Student: The surface this antibody Fv covers combines aromatic side chains on helices with loops rich in acidic residues. It belongs to a DinB family protein from an unclassified Clostridium.

The target sequence is MNDKSDLNLIQSIKSTLDFQFKICMQILEMHLDKLEDEEYLWKPTSKGLHIVNKNNKWSVDWPETEEYTIGPPNIAWITWHIRFWWSMVLNNSFGAGTLTREDVKGLGSSKDTIENIKYLSDKWIEKINSLSDDDLISSKLTKWPFEDRPFHELVAWLNLELMKNASEIGYCRFLYGVKDKINYI

The starting Fv is VH: QVQLQESGPGLVKPSETLSLTCTVSGGSISSSRYAWGWIRQPPGKGLEWIGSILVGISTSYNPSLKSRVTISVDTSKNQFSLKMNSMTAADTAVYYCARSGRLLLRFFGDLDNLYFAYWGQGTLVTVSS VL: QSALTQPPSVSGAPGQRVAISCTGSSASIGPDNSVHWYQQLPRTAPKLLIYGNSKRPSGVPDRFSGSQSGTSASLVITGLQPEDEADYFCQSFDRIVRDRVFGTGTKVTVL

Backbone model:
Amino acid sequence: MNDKSDLNLIQSIKSTLDFQFKICMQILEMHLDKLEDEEYLWKPTSKGLHIVNKNNKWSVDWPETEEYTIGPPNIAWITWHIRFWWSMVLNNSFGAGTLTREDVKGLGSSKDTIENIKYLSDKWIEKINSLSDDDLISSKLTKWPFEDRPFHELVAWLNLELMKNASEIGYCRFLYGVKDKINYI
Amino acid sequence: QVQLQESGPGLVKPSETLSLTCTVSGGSISSSRYAWGWIRQPPGKGLEWIGSILVGISTSYNPSLKSRVTISVDTSKNQFSLKMNSMTAADTAVYYCARSGRLLLRFFGDLDNLYFAYWGQGTLVTVSS
Amino acid sequence: QSALTQPPSVSGAPGQRVAISCTGSSASIGPDNSVHWYQQLPRTAPKLLIYGNSKRPSGVPDRFSGSQSGTSASLVITGLQPEDEADYFCQSFDRIVRDRVFGTGTKVTVL
């Protein structure tokens, strides 16, 4: 895969993935705009995936099933999930590969979460921009959550996860905006 | 009920390639909710994971075997297969195919905690000169 | 290669309690590394006994229980019965080696 036309295709894929990431980030930033702690920690229902303070530690819920009866996540959990995905891919593909779920701490502050998301997104962009075409084509960097696929497919998957979580945040913010009216129907 | 059955040669000469097939009934190998694995057990010894496949998504292998192992799928026959090159006497074992428990793919962390809920009966492969 | 250590054997009389340890490392047993247990009766395939540290599949009696603490896991059999005489293997994922590792195996003998 070294002829000129194949190299042009890989560069086009890289450019497309970069564009997709930038649009995802703009949408995420829109949904994080003016997000205060009350809304960030607000629970759409009592049963769901949340970040809760226990003994001055912010504990992060982990689901044991995929049944819809687990309930919806709140914004704090969804943003933790964004940080979890980025941290795990960065650590496994470009670092020691020893990071655990417990190492990605829950944060009780919207401000701290937004700052960490900016830090992780900057690191991600730096790493993606440093990749050669061979890095993107091969599977040698594809380590978590799956293996044996071209790395550009993992990059594509991470963009999809980012957009999925950004959309979930937006939906939670719409629910928060009408929270006093939800129980009348 | 899902059922798994291994098939292939019982005797392989040193340096040759082992080919085993697992035929699955009572469920589809294309389901994104399950992974499919190969595990072996030398006579009188413990279990060794060879590799696993989540069809269309991910294949993973025991690092010590990775250079000579391939797992493949034939969805039209509802089968998955093991190919192992350069067999030696140390590869003599009972070979099992297996299906995982239900995966939590929505969160993607669960592939690390894979376990095998259903097993075939096993097939003995002897490597002998 | 096995990275999980089990005692080679344990024994008990019918009705008694036996416990089987499974010792790993921070890479193989911990908050993100669930431990699973398999029972292997003589000349049969392994059968899943416990998954996710402590969960029992349908059909597994409640006299089998599992737990995990630190870098170790334990399988406990209460009310030991003659049919429990088998080999028992733990299993987890080693995050450093990236291998699905089985324990060395424990033979349970019913006296």
């Amino acid at each position: 895969m070294n002829d000129k036309s194949d190299l042009n295709l890989i560069q086009s894929i890289k450019s497309t993935l970069d564009f997709q990431f930038k649009i995802c980030m703009q949408i995420l930033e829109m949904h994080l705009d003016k997000l205060e702690d009350e809304e960030y920690l607000w629970k759409p229902t009592s049963k769901g995936l949340h970040i809760v303070n226990k003994n001055n530690k912010w504990s992060v819920d982990w689901p044991e099933t995929e049944e819809y009866t687990i309930g919806p996540p709140n914004i704090a959990w969804i943003t933790w999930h964004i940080r979890f995905w980025w941290s795990m891919v960065l650590n496994n593909s470009f670092g020691a590969g020893t990071l655990t779920r417990e190492d990605v701490k829950g944060l009780g502050s919207s401000k701290d979460t937004i700052e960490n998301i900016k830090y992780l997104s900057d690191k991600w962009i730096e790493k993606i921009n440093s990749l050669s075409d061979d890095d993107l084509i091969s599977s040698k960097l594809t380590k978590w959550p799956f293996e044996d696929r071209p790395f550009h497919e993992l990059v594509a998957w991470l963009n999809l996860e980012l957009m999925k979580n950004a959309s979930e945040i937006g939906y939670c913010r719409f629910l928060y905006g009408v929270k006093d009216k939800i129980n009348y129907i | 009920q899902v059922q798994l059955q291994e098939s292939g040669p019982g005797l392989v000469k040193p340096s040759e390639t082992l080919s085993l097939t697992c035929t699955v009934s009572g469920g589809s190998i294309s389901s994104s909710r399950y992974a499919w694995g190969w595990i072996r057990q030398p006579p009188g010894k413990g279990l060794e994971w060879i590799g696993s496949i989540l069809v269309g998504i991910s294949t993973s292998y025991n690092p010590s075997l990775k250079s000579r192992v391939t797992i493949s799928v034939d969805t039209s026959k509802n089968q998955f297969s093991l190919k192992m090159n350069s067999m030696t006497a140390a590869d003599t074992a009972v070979y099992y195919c297996a299906r995982s428990g239900r995966l939590l793919l929505r969160f993607f962390g669960d592939l690390d905690n894979l376990y095998f809920a259903y097993w075939g009966q096993g097939t003995l492969v002897t490597v002998s000169s | 290669q096995s990275a999980l250590t089990q005692p080679p054997s344990v024994s008990g009389a019918p009705g008694q309690r036996v416990a089987i340890s499974c010792t790993g490392s921070s890479a193989s047993i911990g908050p993100d590394n669930s431990v699973h247990w398999y029972q292997q009766l003589p000349r049969t395939a392994p059968k899943l006994l416990i998954y996710g540290n402590s969960k029992r599949p349908s059909g597994v009696p409640d006299r089998f229980s599992g737990s995990q603490s630190g870098t170790s896991a334990s399988l406990v059999i209460t009310g030991l019965q003659p049919e429990d005489e088998a080999d028992y293997f733990c299993q987890s994922f080693d995050r450093i080696v990236r291998d699905r590792v089985f324990g060395t195996g424990t033979k349970v003998t019913v006296l």

How should I read the results?

Tutor: Every structure and binding verdict here is computed, not measured. H: and L: mark the heavy and light chains, target residues have no prefix, and numbering is sequential along each chain. Each mutant is built on and compared with the incumbent, the best design so far.

Student: What happens with H:S60->N and H:F107->L together?

Tutor: H:S60 in CDR-H2 rests against E147, and H:F107 in CDR-H3 against L49, P63 and W77. The pair is predicted to be severely damaging. The mutant cannot be placed reliably, so its contacts are unknown. Losing the aromatic ring may matter, but neither substitution is isolated.

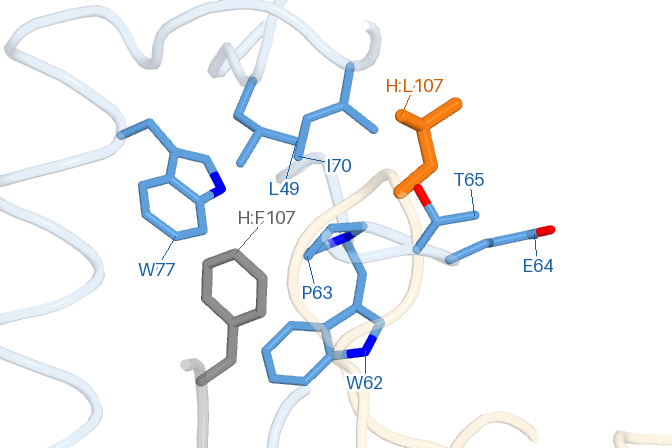
H:F107->L laid onto the earlier pose near L49, P63 and W77, with the old side chain gray, the new one orange and target residues blue. Throughout, dashed lines are the polar contacts of just the one model drawn; the text goes by what most predictions agree on, which may be fewer bonds.

Student: And H:F107->Y with L:R95->I?

Tutor: Besides changing that same ring, this replaces a CDR-L3 arginine that hydrogen-bonds to the L99 backbone. The mutant is predicted to bind worse. Its pose is also uncertain, and either substitution could be responsible.

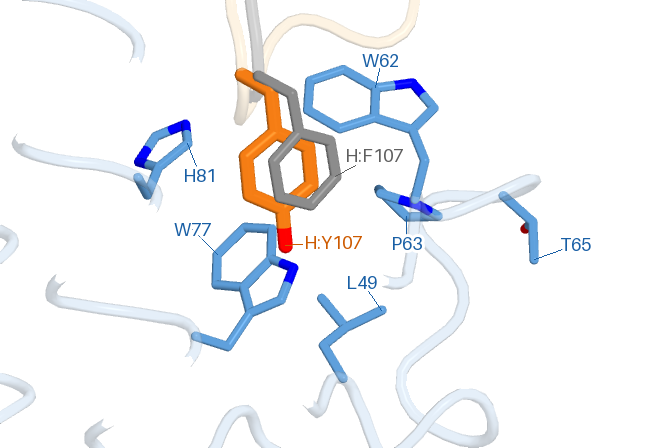
H:F107->Y with L49, P63, W77 and H81.

Student: What about L:R95->G alone?

Tutor: Removing the side chain that reaches L99 is expected to reduce affinity. No dependable pose emerges, but the arginine's hydrogen bond plausibly helps, and its loss could also contribute to the previous result.

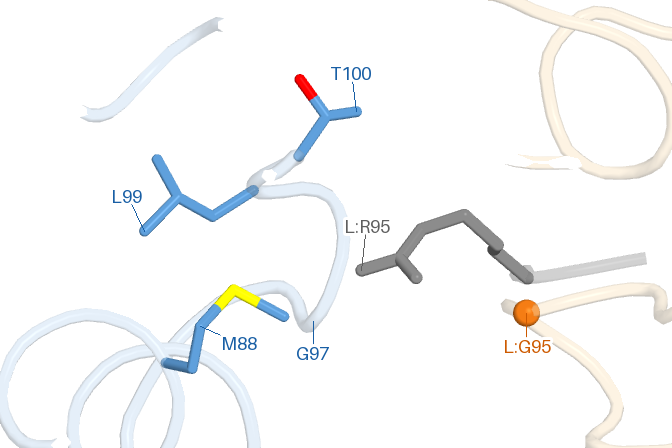
L:R95->G with M88, L99 and T100.

Student: How do H:R106->Y and H:F107->W fare?

Tutor: H:R106 lies along E66 and hydrogen-bonds to it, while H:F107 meets L49, P63 and W77. Together the substitutions are predicted to improve binding, and this becomes the incumbent. H:Y106 keeps a backbone bond to E66, leans on and bonds to K164, and hydrogen-bonds to E168. H:W107 retains the old partners and adds E66, P73 and H81, with backbone bonds to E66 and H81. The larger ring probably fills the site more fully, though the credit belongs to the pair.

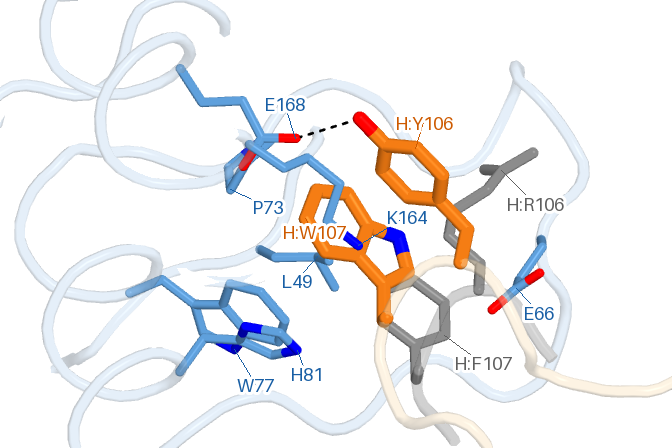
H:R106->Y and H:F107->W with E66, W77, H81, K164 and E168.

Student: What does L:P31->L do?

Tutor: This CDR-L1 proline sits against E102. Leucine is predicted to be tolerated, with no clear gain, so it is not kept. It touches the same residue, while H:W107 loses its packing with H81.

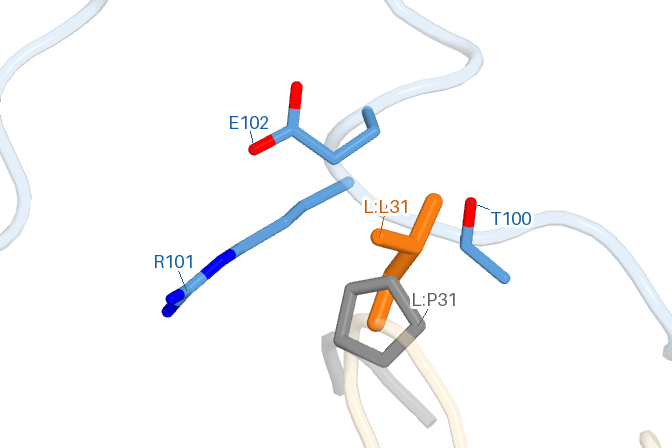
L:P31->L with T100, R101 and E102.

Student: And H:L104->V, in CDR-H3?

Tutor: The leucine lies across T65 and E66. Valine makes a poorer predicted binder. It reaches only E66, and H:W107 stops packing against that residue. Branching so close to the backbone may disturb the loop.

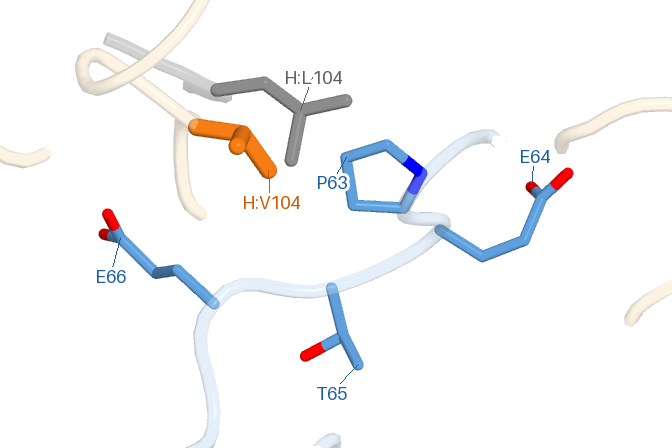
H:L104->V with T65 and E66.

Student: What about H:D112->G, further along that loop?

Tutor: The aspartate only grazes W144. Glycine is predicted to be advantageous and joins the incumbent. It too only grazes W144, so contacts do not explain the gain. Added flexibility, or less negative charge facing an acidic surface, might.

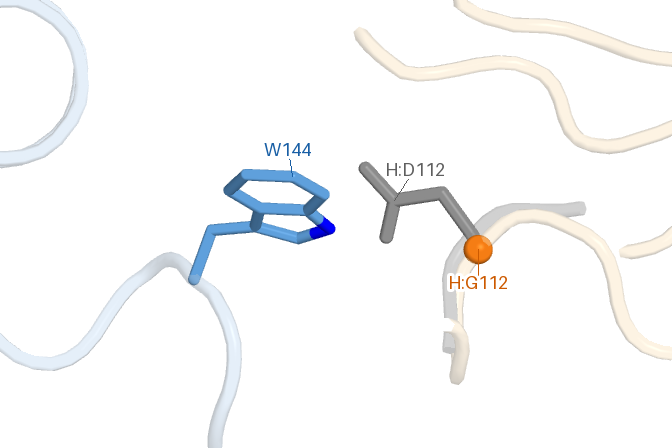
H:D112->G with W144.

Student: How does H:L105->D turn out?

Tutor: H:L105 bonds to E66 through its backbone. Aspartate is predicted to impair binding. That bond disappears, H:L104 leaves T65 and L:D32 leaves T100, although H:F108 gains R101. Repulsion between the new carboxylate and E66 is a likely cause.

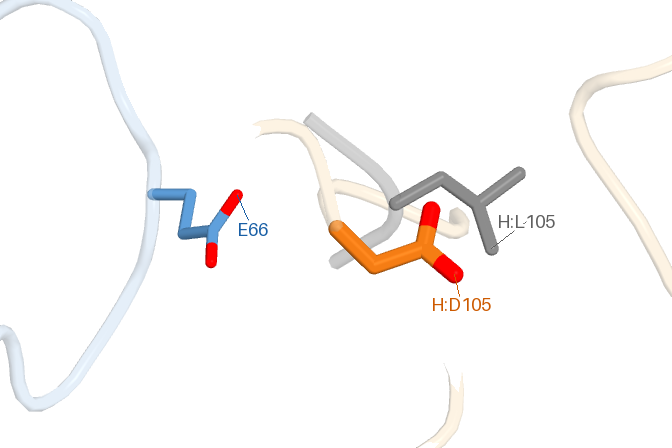
H:L105->D with E66.

Student: And L:F93->W, in CDR-L3?

Tutor: The phenylalanine just brushes E147. With tryptophan, the Fv is predicted to bind worse. The new ring finds no lasting target partner, and H:F108 loses H81. The bulk perhaps nudges CDR-H3 out of place.

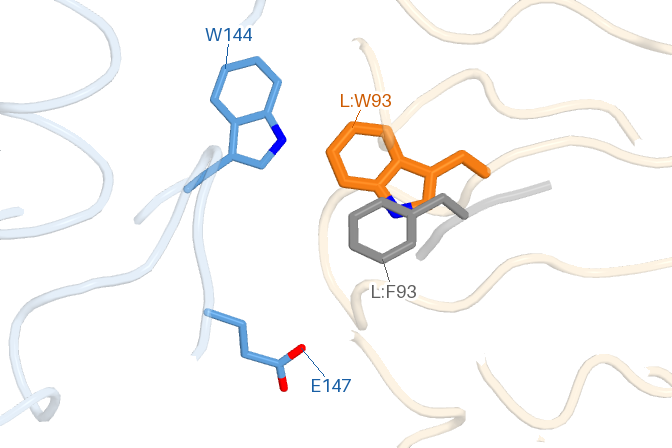
L:F93->W with W144 and E147.

Student: What does H:L104->V do now that H:G112 is present?

Tutor: The leucine still covers T65 and E66. This time valine is expected to reduce affinity sharply. It touches E66 and Y68 in a shifted pose. L:R98 gains a hydrogen bond to N92, but H:W107 loses P73 and its backbone bonds to E66 and H81. The damage seems to spread along the loop.

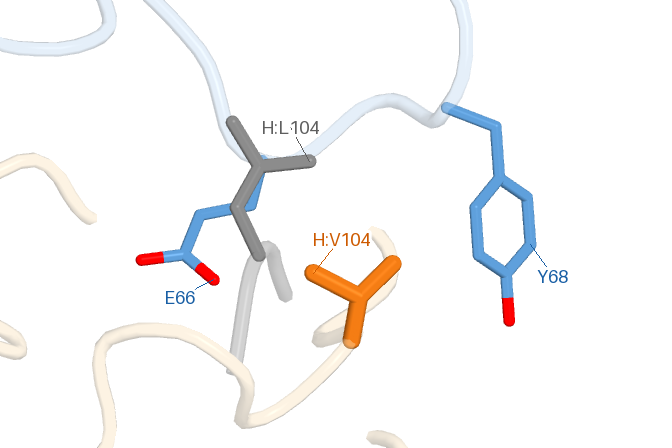
H:L104->V with E66 and Y68, the old binder laid onto the new pose.

Student: And L:P31->L on this incumbent?

Tutor: Here the proline touches E102 and makes a backbone bond to R101. The mutant is a better predicted binder and becomes the incumbent. Leucine settles against T98 and T100 instead, where threonine methyl groups could suit it. Since it was neutral before H:D112->G, its benefit appears to depend on context.

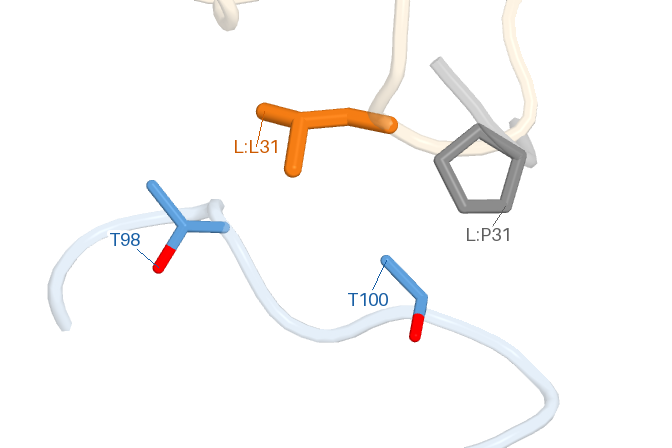
L:P31->L with T98 and T100, the old binder laid onto the new pose.

Student: What follows from L:L31->F?

Tutor: Replacing the leucine that meets T98 and T100 is predicted to be damaging. Phenylalanine holds no consistent target contact, and H:F108 loses W77 and H81, while H:D110 gains P145. A rigid ring probably fits this patch less well.

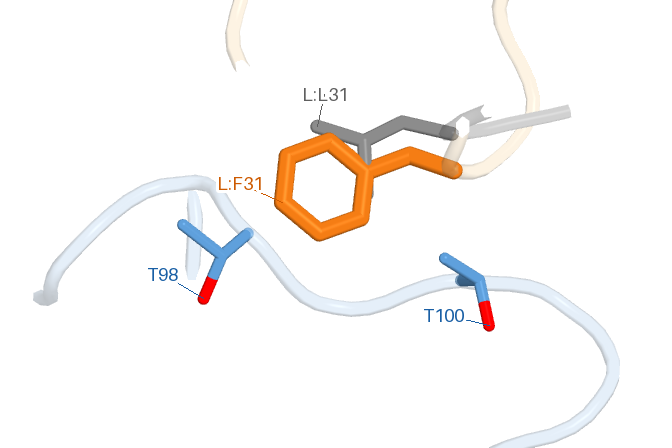
L:L31->F with T98 and T100.

Student: What about H:I57->L with L:R98->L?

Tutor: H:I57 in CDR-H2 touches F146 and bonds to R149 through its backbone. L:R98 in CDR-L3 lies against K143, bonds to its backbone and forms a salt bridge with E147. The pair is predicted to impair binding greatly. H:L57 keeps R149 but trades F146 for W157, and L:L98 scarcely reaches E147. D148 gains a salt bridge with H:K66 but loses its backbone bond from H:T59. Losing the arginine's polar links is a plausible cause, though the substitutions are not separated.

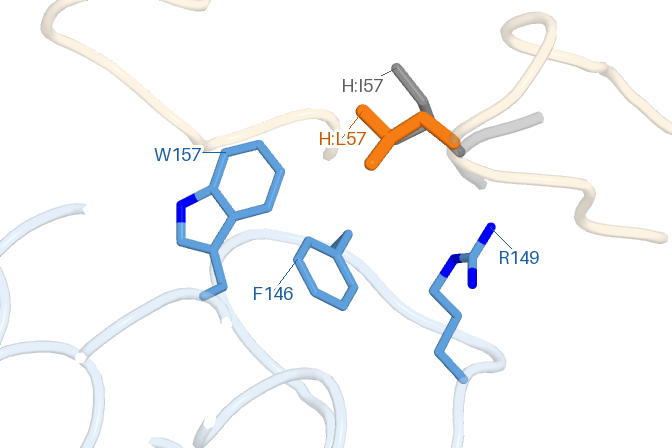
H:I57->L with F146, R149 and W157.

Student: And H:F108->P?

Tutor: This CDR-H3 ring nestles among W62, P63, W77, W80, H81 and F84. Proline is predicted to be tolerated, leaving the incumbent unchanged. It only skims W62, H81, F84, W85 and W144, and the H:T59 bond to D148 goes. The contacts do not explain why so much lost packing costs so little.

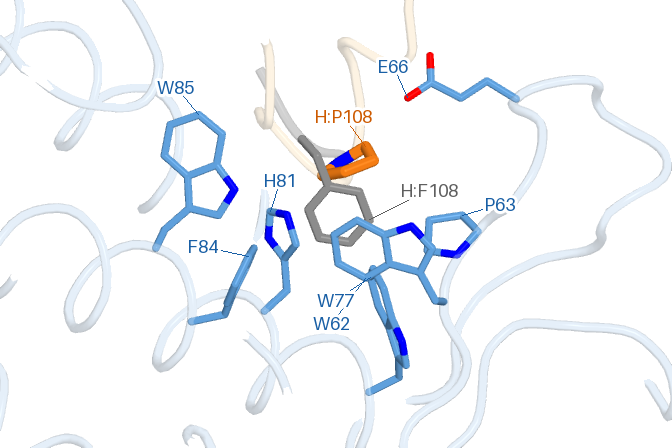
H:F108->P with W62, W77, H81 and F84.

Student: How does H:L104->S compare?

Tutor: It removes the leucine spanning T65 and E66. The mutant is predicted to bind about equally well and is not kept. Serine touches only E66, while H:T59 loses D148 and H:F108 loses W77. So losing T65 is unlikely to explain valine's results by itself.

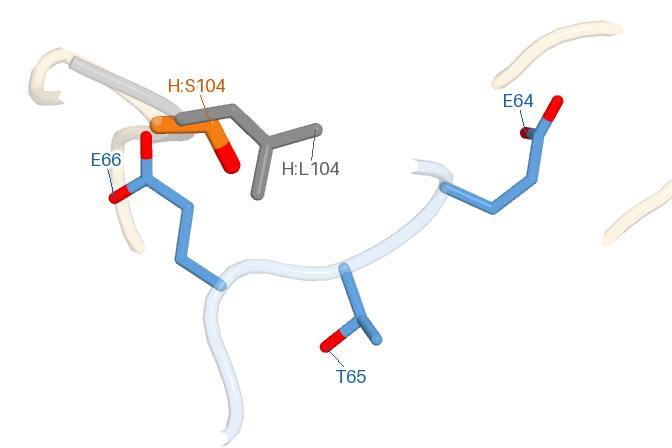
H:L104->S with E64, T65 and E66.

Student: What if H:L104->G accompanies H:F108->P?

Tutor: That removes both the leucine on T65 and E66 and the ring in the aromatic cluster. The combination is predicted to be highly damaging. Glycine hardly meets E66, and proline only brushes W157 and E161. H:W107 loses backbone bonds to H81 and W85, as H:T59 does to D148. Since proline alone is tolerated, glycine or the pairing probably unsettles the loop.

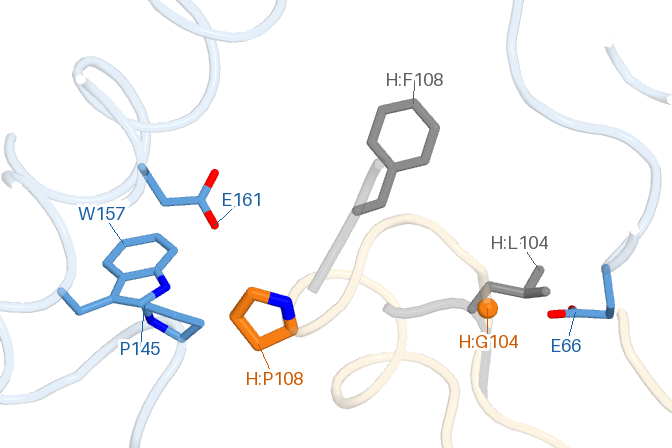
H:L104->G and H:F108->P with E66, W157 and E161, the old binder laid onto the new pose.

Student: And H:L104->I?

Tutor: Swapping the leucine on T65 and E66 for its isomer is expected to reduce affinity. Isoleucine touches E64 and E66, H:W107 loses its backbone bond to E66, H:T59 loses D148, and L:L31 trades T98 for E102. Isoleucine and valine both branch at the beta carbon, unlike leucine and serine, which suggests that this shape strains the loop.

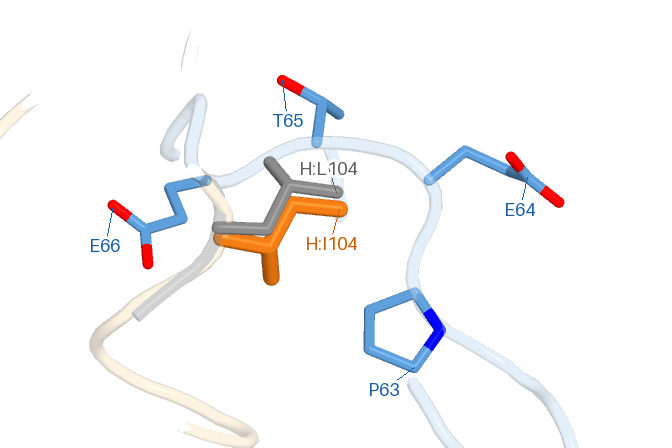
H:L104->I with E64, T65 and E66.

Student: Which design comes out best overall?

Tutor: The one carrying H:R106->Y, H:F107->W, H:D112->G and L:P31->L. It is predicted to bind far better than the start, with moderate confidence in the modelled interface.

Its sequence is VH: QVQLQESGPGLVKPSETLSLTCTVSGGSISSSRYAWGWIRQPPGKGLEWIGSILVGISTSYNPSLKSRVTISVDTSKNQFSLKMNSMTAADTAVYYCARSGRLLLYWFGDLGNLYFAYWGQGTLVTVSS VL: QSALTQPPSVSGAPGQRVAISCTGSSASIGLDNSVHWYQQLPRTAPKLLIYGNSKRPSGVPDRFSGSQSGTSASLVITGLQPEDEADYFCQSFDRIVRDRVFGTGTKVTVL

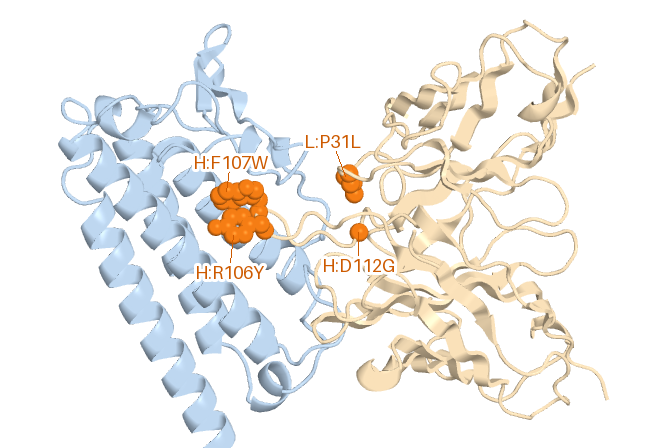
The whole final complex, with the target pale blue, the binder pale orange and side chains that differ from the start as orange spheres.

Student: So what does this target want from a binder?

Tutor: The predictions favor a CDR-H3 that bonds to E66 through its backbone and presents large aromatics: H:Y106 toward K164 and E168, paired with H:W107 among L49, P63, P73, W77 and H81. H:F108 fills the neighboring aromatic cluster, though proline can stand in. They favor leucine or serine at H:104, glycine at H:112 and, alongside that glycine, leucine at L:31 against T98 and T100.

Around this core, they support keeping L:R95, along with H:I57 and L:R98 at the loop running from K143 to R149. They disfavor beta-branching at H:104, glycine there combined with proline at H:108, an acidic H:105 beside E66, and bulkier rings at L:31 or L:93.